Shaping a minibinder for an RNA phosphodiesterase

The target was an RNA 2',3'-cyclic phosphodiesterase from Rhodobacterales. Its binding site was a stretch of strands and loops, rich in arginine and dotted with hydrophobic side chains.

Target sequence: MRAFVGLPLPDDLTDRLEALAAPLRFGRAVPAENMHVTLAFLDDQPEELLAELHEELASLCLPAPEIAVAGLDVFGGNKPRLLFASVRQDDALTALRNKVRQAARAVGIDLPHERFRPHISLRRFHRLRAGEQQELDHLIAAQGAFAWPAFQPPECAMIGSTLTPEGAQYDTLATYPLG

The starting binder, a helical protein of 74 residues: FSEEAERGYERLLEYFKDDPEVREFLLNNRERYLRLFEMMGGFSKEEQLEKAVAAAGDEVLQVLEYRRLFNEEQ

In silico complex, binder last:
């Protein structure tokens, strides 16, 4: 089963982020209901390992992070691949992410080394034409001052991903209280 | 898996013949995409390919997001 552990987001935030990206008529939008902050991308795992990870996470005391969204940015350099909203680094967020990844490794899930760059994915691109590149750059510049009041998510979730004809369908497999 | 799903998956691989990044992803995710084609038995062959192409493009970018884009920052 394809799975990840992530922070669900308030509906008003995801609606606002969807609206900010809506003027773009290219790329593939992340639906508001699929927006999240990823703590650990688990990839395809046996359900037995996901059940062991669930037990491990349920036994832990997990810190409650502060989530502060500030501005839009792009990964991919000269070939833009991902539009995202930046999430400010936070010591509790880093600690939460590290605890989740340690739990995954403890049950035998192989996680590659990753820098932690907290973010919310908004739109993915395969290839941009020159006019589209300028539109993207303009949006990022115009939204550089975008901010959202900081909040503490009450839980993180293990989420399963099933591929359907309409795209990836996310199902909450379990939740874990924070703080 | 059905022969129809296998043929759909082969069409998907052929569609990405000039994109080795997507082809490698599809080869590593064969069962996931065969299951997708099994779900699409009610769609035309053209619609099946269109939906699978969109899904593959999106998922490759999602996987690159966690495995490459964040670690290397090209």
């Amino acid at each position: 089963m394809r799975a990840f552990v992530g922070l669900p987001l308030p509906d008003d935030l995801t609606d606002r982020l969807e609206a900010l990206a809506a003027p773009l008529r290219f790329g593939r939008a992340v639906p508001a209901e699929n927006m999240h902050v990823t703590l650990a991308f688990l990839d395809d795992q046996p359900e037995e390992l996901l059940a062991e990870l669930h037990e491990e996470l349920a036994s832990l005391c997990l810190p409650a992070p502060e989530i502060a969204v500030a501005g839009l940015d792009v990964f991919g350099g000269n070939k833009p691949r991902l539009l995202f909203a930046s999430v400010r680094q936070d010591d509790a967020l880093t600690a939460l992410r590290n605890k989740v990844r340690q739990a995954a490794r403890a049950v035998g899930i192989d996680l590659p080394h990753e820098r932690f760059r907290p973010h919310i994915s908004l739109r993915r691109f395969h290839r941009l034409r020159a006019g589209e590149q300028q539109e993207l750059d303009h949006l990022i510049a115009a939204q550089g001052a975008f901010a959202w009041p900081a909040f503490q998510p009450p839980e993180c979730a293990m989420i399963g991903s099933t591929l359907t004809p309409e795209g990836a369908q996310y199902d909450t497999l379990a939740t874990y209280p924070l703080g | 898996f059905s022969e129809e799903a296998e043929r759909g998956y082969e069409r998907l691989l052929e569609y990405f013949k000039d994109d080795p990044e997507v082809r490698e992803f599809l080869l590593n995710n064969r069962e996931r995409y065969l299951r997708l084609f099994e779900m699409m038995g009610g769609f035309s062959k053209e619609e099946q390919l269109e939906k699978a192409v969109a899904a593959a493009g999106d998922e490759v970018l999602q996987v690159l997001e966690y495995r490459r884009l964040f670690n290397e920052e090209q």

All structures and outcomes here were computed rather than measured, with each effect on binding judged by how a model rated the predicted interface. Every design was made from the best one so far, called the reference. Mutated residues always belong to the binder, and the partners they touch to the target.

The first design was G57A/E59F, in the binder's third helix. Gly57 had no steady partner, while Glu59 formed a salt bridge with Arg2 and touched Leu163. This variant was predicted to bind better, and it became the reference. The binder shifted: Ala57 met His126, Phe59 lay against Arg2, Ser161, Leu163 and Ala168, and binder Tyr15 reached His126 and Arg127. The added packing probably outweighed the lost salt bridge.

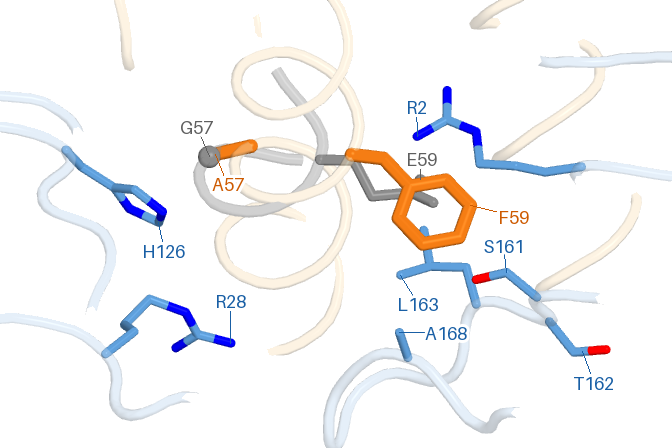
G57A/E59F near target Arg2, His126 and Leu163, with old side chains in gray, new ones in orange and target residues in blue. These views use one predicted model apiece and draw its polar contacts as dashes; the text goes by what most predictions agree on, which may be fewer bonds.

A55W/R68Y replaced Ala55, which sat against Leu163 and Pro165, and Arg68, which had no lasting contact. According to the model, the pair likely diminished binding. Trp55 touched Leu163, Glu166 and Gly167, Tyr68 found no partner, and binder Lys51 left Pro165. Tryptophan may have been too bulky to sit snugly against this target loop.

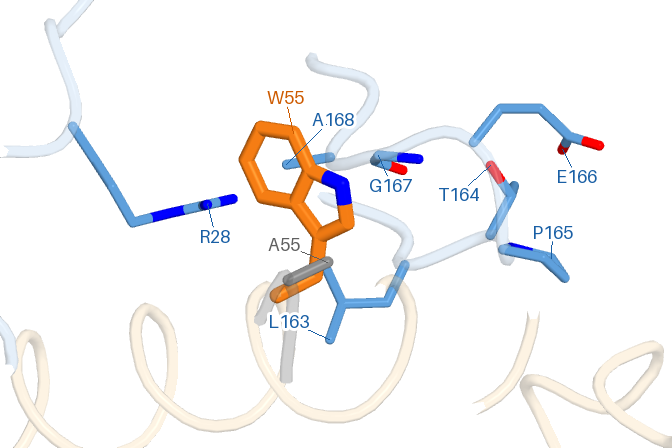
A55W beside target Leu163, Pro165, Glu166 and Gly167.

In E65N/E72I, the old Glu65 had a salt bridge with Arg124, and Glu72 grazed Phe75. Edited this way, the binder was expected to bind much less strongly. Asn65 hydrogen-bonded to the backbone of Arg81 instead, Ile72 made no steady contact, and binder Tyr15 lost its partners. The shorter side chain at 65 may have favored a poorer arrangement.

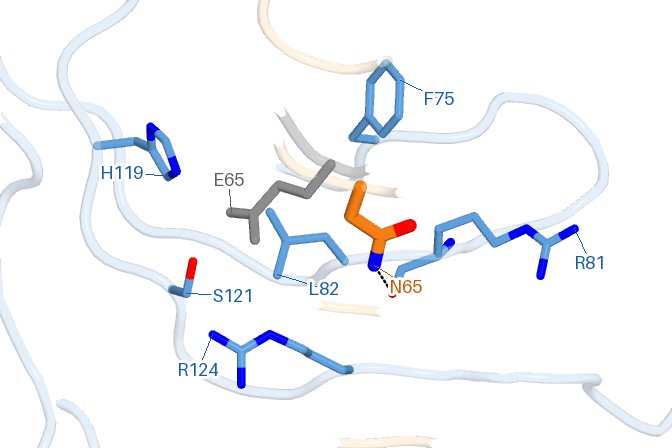
E65N among target Arg81, His119 and Arg124.

A52N/A55R changed Ala52, which brushed Pro165, and Ala55, which rested on Leu163 and Pro165. With these mutations introduced, predicted affinity fell sharply. The model could not place the binder reliably, leaving no new contacts to interpret. Crowding by the larger side chains was one plausible cause.

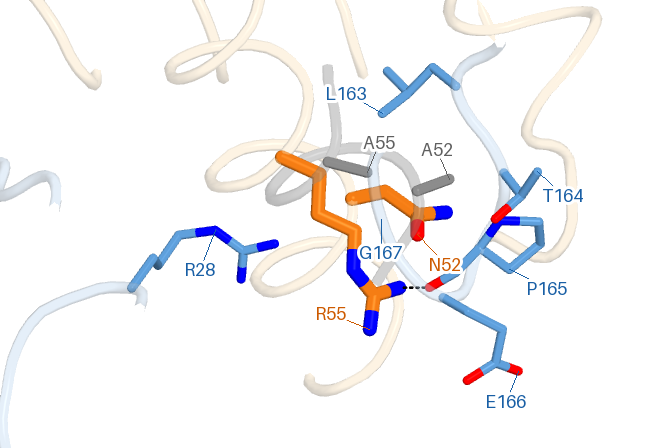
A52N/A55R near target Leu163, Thr164 and Pro165.

Next came D18P/V22F/L61W/Y66S. Asp18 and Val22 had only skimmed Lys79 and Arg81, respectively. Leu61 touched Arg81 and His126, and Tyr66 lay on Phe41 while hydrogen-bonding to Thr38. The prediction for this variant was worse binding. Pro18 reached Arg127, Phe22 met Arg81, and Trp61 covered Arg81, Leu82 and Arg124. Ser66 kept Phe41 but lost Thr38, a loss the new packing perhaps could not repay.

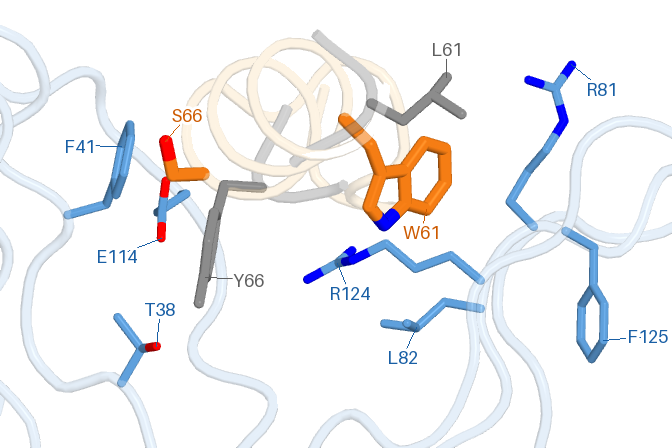
L61W/Y66S with target Thr38, Phe41, Arg81 and Arg124.

K51V/R68L swapped out Lys51, which leaned on Pro165, and the unengaged Arg68. The model suggested that this greatly diminished binding. Val51 still touched Pro165 and Leu68 remained free. Elsewhere, binder Tyr15 let go as the second helix gained contacts with target Leu163 and Thr164. The mutated residues' own contacts did not explain so large a drop.

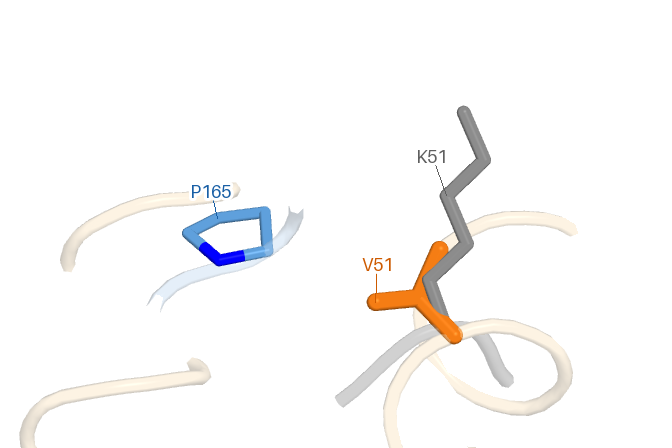
K51V next to target Pro165.

Y15N/F59Y altered Tyr15, which held His126 and Arg127, and Phe59, which lay against Arg2, Ser161, Leu163 and Ala168. So edited, the binder was predicted to bind about as strongly, and the reference stayed. Asn15 hardly reached the old partners, while Tyr59 touched Arg2 and Phe41 and hydrogen-bonded to Asp43. Either Tyr15's contacts were dispensable or Tyr59 made up for them.

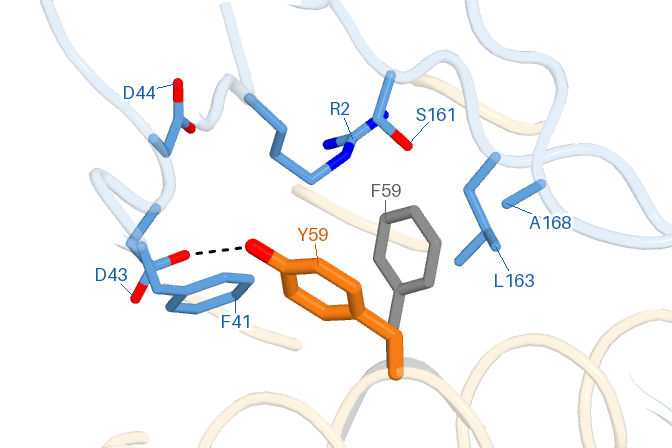
F59Y among target Arg2, Phe41, Asp43 and Leu163.

M40Y/A52M replaced Met40, which stretched along Leu163, Thr164 and Pro165, and Ala52, at the edge of Pro165. With both in place, computed affinity fell. Met52 took over Met40's partners, Tyr40 kept only Pro165, and binder Ala57 lost His126. Extra bulk against this loop may have disturbed the fit elsewhere.

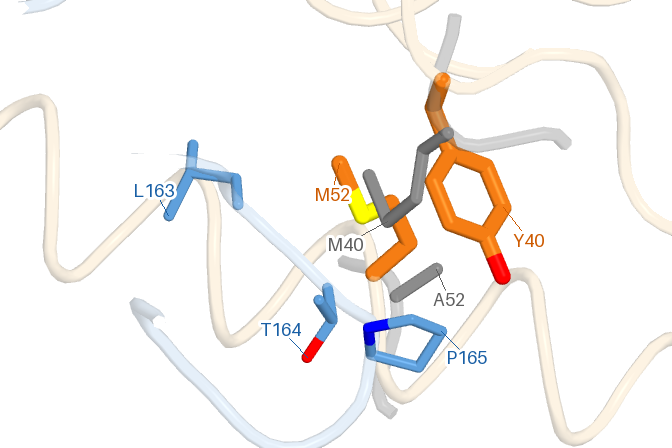
M40Y/A52M beside target Leu163, Thr164 and Pro165.

D19S/L36I/D58N/R68A removed Asp19's salt bridges with Lys79 and Arg81 and changed Asp58, which paired with Arg28, touched Arg124 and hydrogen-bonded to His126. Leu36 had rested on Leu163, and Arg68 was free. This variant was modelled as binding far worse. Ser19 and Ile36 made only glancing contacts, Ala68 made none, and Asn58 merely leaned on Arg28. Losing negative charge opposite such a basic surface was a likely cause.

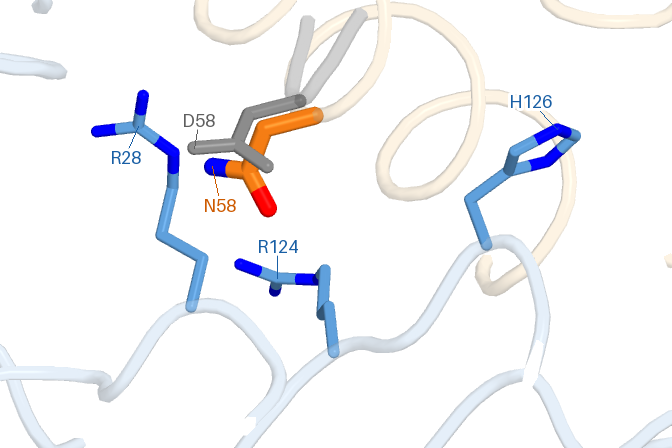
D58N with target Arg28, Arg124 and His126.

In R32M/A57V/L64A/Y66D, Arg32 had paired with Asp43 and Asp44, Ala57 touched His126, Leu64 had no steady partner, and Tyr66 held Thr38 and Phe41. By the model's account, the set likely weakened binding a great deal. The binder shifted, with Met32 touching Asp44, Asp66 keeping only Phe41, and Val57 and Ala64 unengaged. The lost salt bridges and aromatic ring could both have contributed.

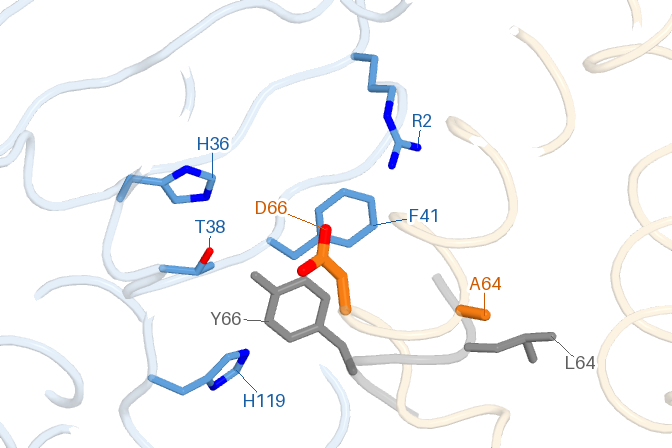
L64A/Y66D near target Thr38, Phe41 and His119.

Y66W/E73N changed Tyr66, on Thr38 and Phe41, and Glu73, which formed a salt bridge with Arg115. With this edit, the binder was expected to hold the target much less strongly. Trp66 covered Thr38, Phe41 and His119 but lacked the hydrogen bond to Thr38, and Asn73 scarcely reached Arg115. A larger ring apparently could not replace those polar interactions.

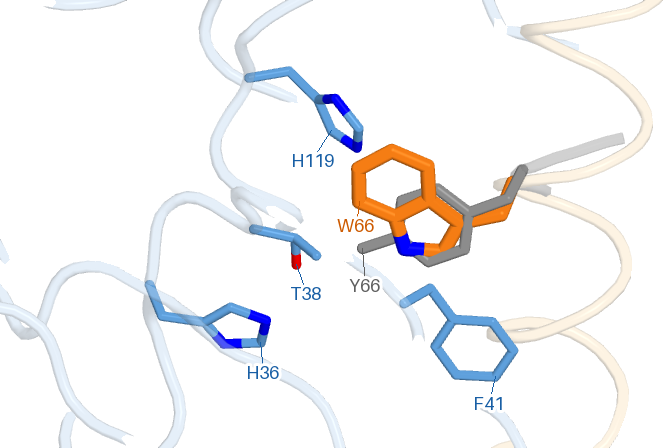
Y66W among target His36, Thr38, Phe41 and His119.

R32Y/D58L/V63Y/E72V followed. Arg32 had paired with Asp43 and Asp44, and Asp58 with Arg28, while Val63 touched Phe41 and Glu72 brushed Phe75. Once these mutations were introduced, predicted affinity dropped steeply. Tyr32 hydrogen-bonded to Asp44, Leu58 kept only Arg124, Tyr63 met Phe41 and Asp43, and Val72 sat free. Giving up complementary charges again seemed costly, although no single mutation could be blamed.

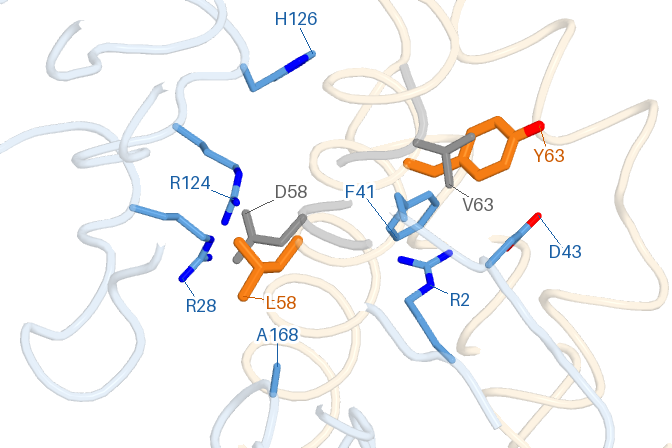
D58L/V63Y with target Arg28, Phe41, Asp43 and Arg124.

D19E/A57L lengthened Asp19, the partner of Lys79 and Arg81, and Ala57, which touched His126. The computed result for this variant was worse binding. Glu19 moved to His126 and Arg127, which binder Tyr15 gave up, and Leu57 touched Arg28 and His126. The longer side chains may have forced a less favorable fit around that histidine.

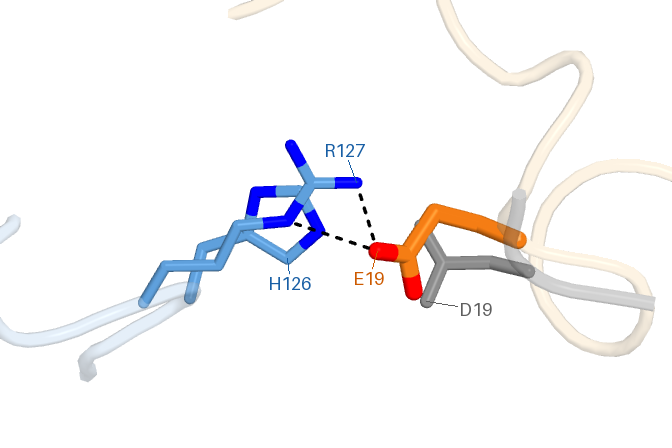
D19E near target His126 and Arg127, with the old binder laid onto the new pose.

In D18F/V22A/A55S/F59L, Asp18 and Val22 had been on the fringes of Lys79 and Arg81, while Ala55 and Phe59 both pressed on Leu163. From what the model said, the combination likely reduced binding. Phe18 found Arg127, Ala22 had no partner, and Ser55 added hydrogen bonds to the backbone of Thr164 and Gly167. Leu59 kept Arg2 and Leu163 but lost Ser161 and Ala168, so the missing ring may have mattered.

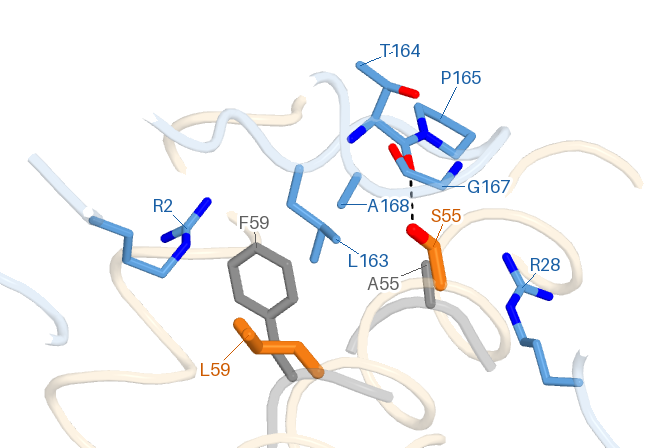
A55S/F59L beside target Arg2, Leu163, Thr164 and Gly167.

R32K/E65Q/R67Y/L69G changed Arg32, which paired with Asp43 and Asp44 but lay near the like charge of target Arg2. Glu65 had bridged to Arg124, Arg67 had no steady partner, and Leu69 touched Phe75. Edited this way, the binder was predicted to bind more strongly, and it became the reference. Lys32 kept the Asp43 salt bridge without the close approach to Arg2, Gln65 hydrogen-bonded to His119, Tyr67 settled on Phe41 and Pro112, and Gly69 made no contact. New aromatic packing and reduced repulsion were plausible reasons, though neither was tested alone.

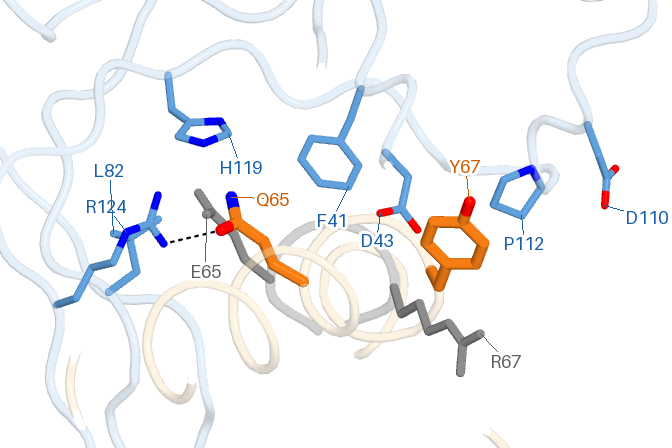
E65Q/R67Y with target Phe41, Pro112, His119 and Arg124.

D19E/A52S/V63N/F70L was built on that reference, where Asp19 paired with Lys79 and Arg81, Ala52 touched Pro165, Val63 touched Phe41, and Phe70 lay against Phe75 and His119. With these changes, modelled affinity fell. Glu19 and Asn63 kept the old partners, but Ser52 loosened, Leu70 lost contact, and binder Tyr66 lost its hydrogen bond to Thr38. Poorer hydrophobic packing was a likely contributor.

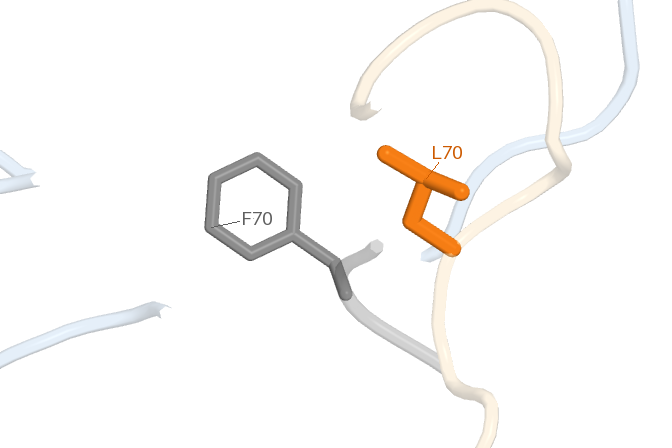
F70L, with the old binder laid onto the new pose and no target residue close enough to draw.

D19F/F70S replaced Asp19, with its salt bridges to Lys79 and Arg81, and Phe70, the ring against Phe75 and His119. This variant was predicted to bind far worse. No trustworthy placement of the binder emerged, so contacts offered no explanation, but removing a charged anchor and an aromatic one together may have been too much.

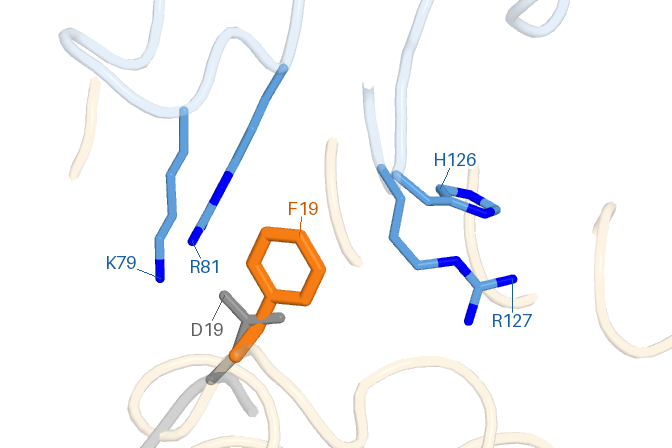
D19F near target Lys79, Arg81, His126 and Arg127.

The best design overall combined G57A/E59F with R32K/E65Q/R67Y/L69G. It had a confidently modelled interface and was predicted to bind far better than the start.

Its sequence: FSEEAERGYERLLEYFKDDPEVREFLLNNREKYLRLFEMMGGFSKEEQLEKAVAAAADFVLQVLQYYRGFNEEQ

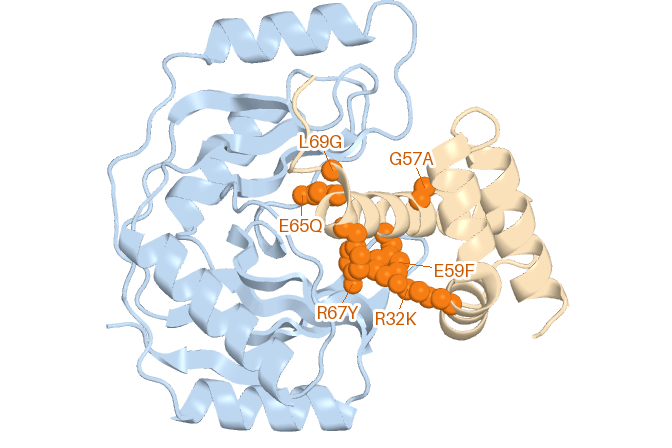
The whole final complex, with the target in pale blue, the binder in pale orange and side chains that differ from the start as orange spheres.

Because mutations always came in groups, the lessons for single positions are inferences. The predictions favored an interface carried by the binder's third helix and the loop after it, with aromatic rings well placed: Phe59 against Arg2, Tyr66 on Thr38 and Phe41, Tyr67 on Phe41 and Pro112, and Phe70 on Phe75 and His119. Tyrosine also seemed acceptable at 59. They favored matched charges too, with Asp19 facing Lys79 and Arg81, Asp58 facing Arg28, and a positive residue at 32 facing Asp43. Binder position 65 appeared to need polar reach more than charge, since glutamine was accommodated while the asparagine design fared badly.

Where the fit was close, the predictions preferred alanine: at binder positions 52 and 55, which joined Met40 against the target's Leu163 to Pro165 stretch, and at 57 against His126. They disfavored designs that enlarged those alanines, neutralized the binder's Asp19 or Asp58, or replaced its Tyr66 or Phe70, even when new contacts appeared in exchange.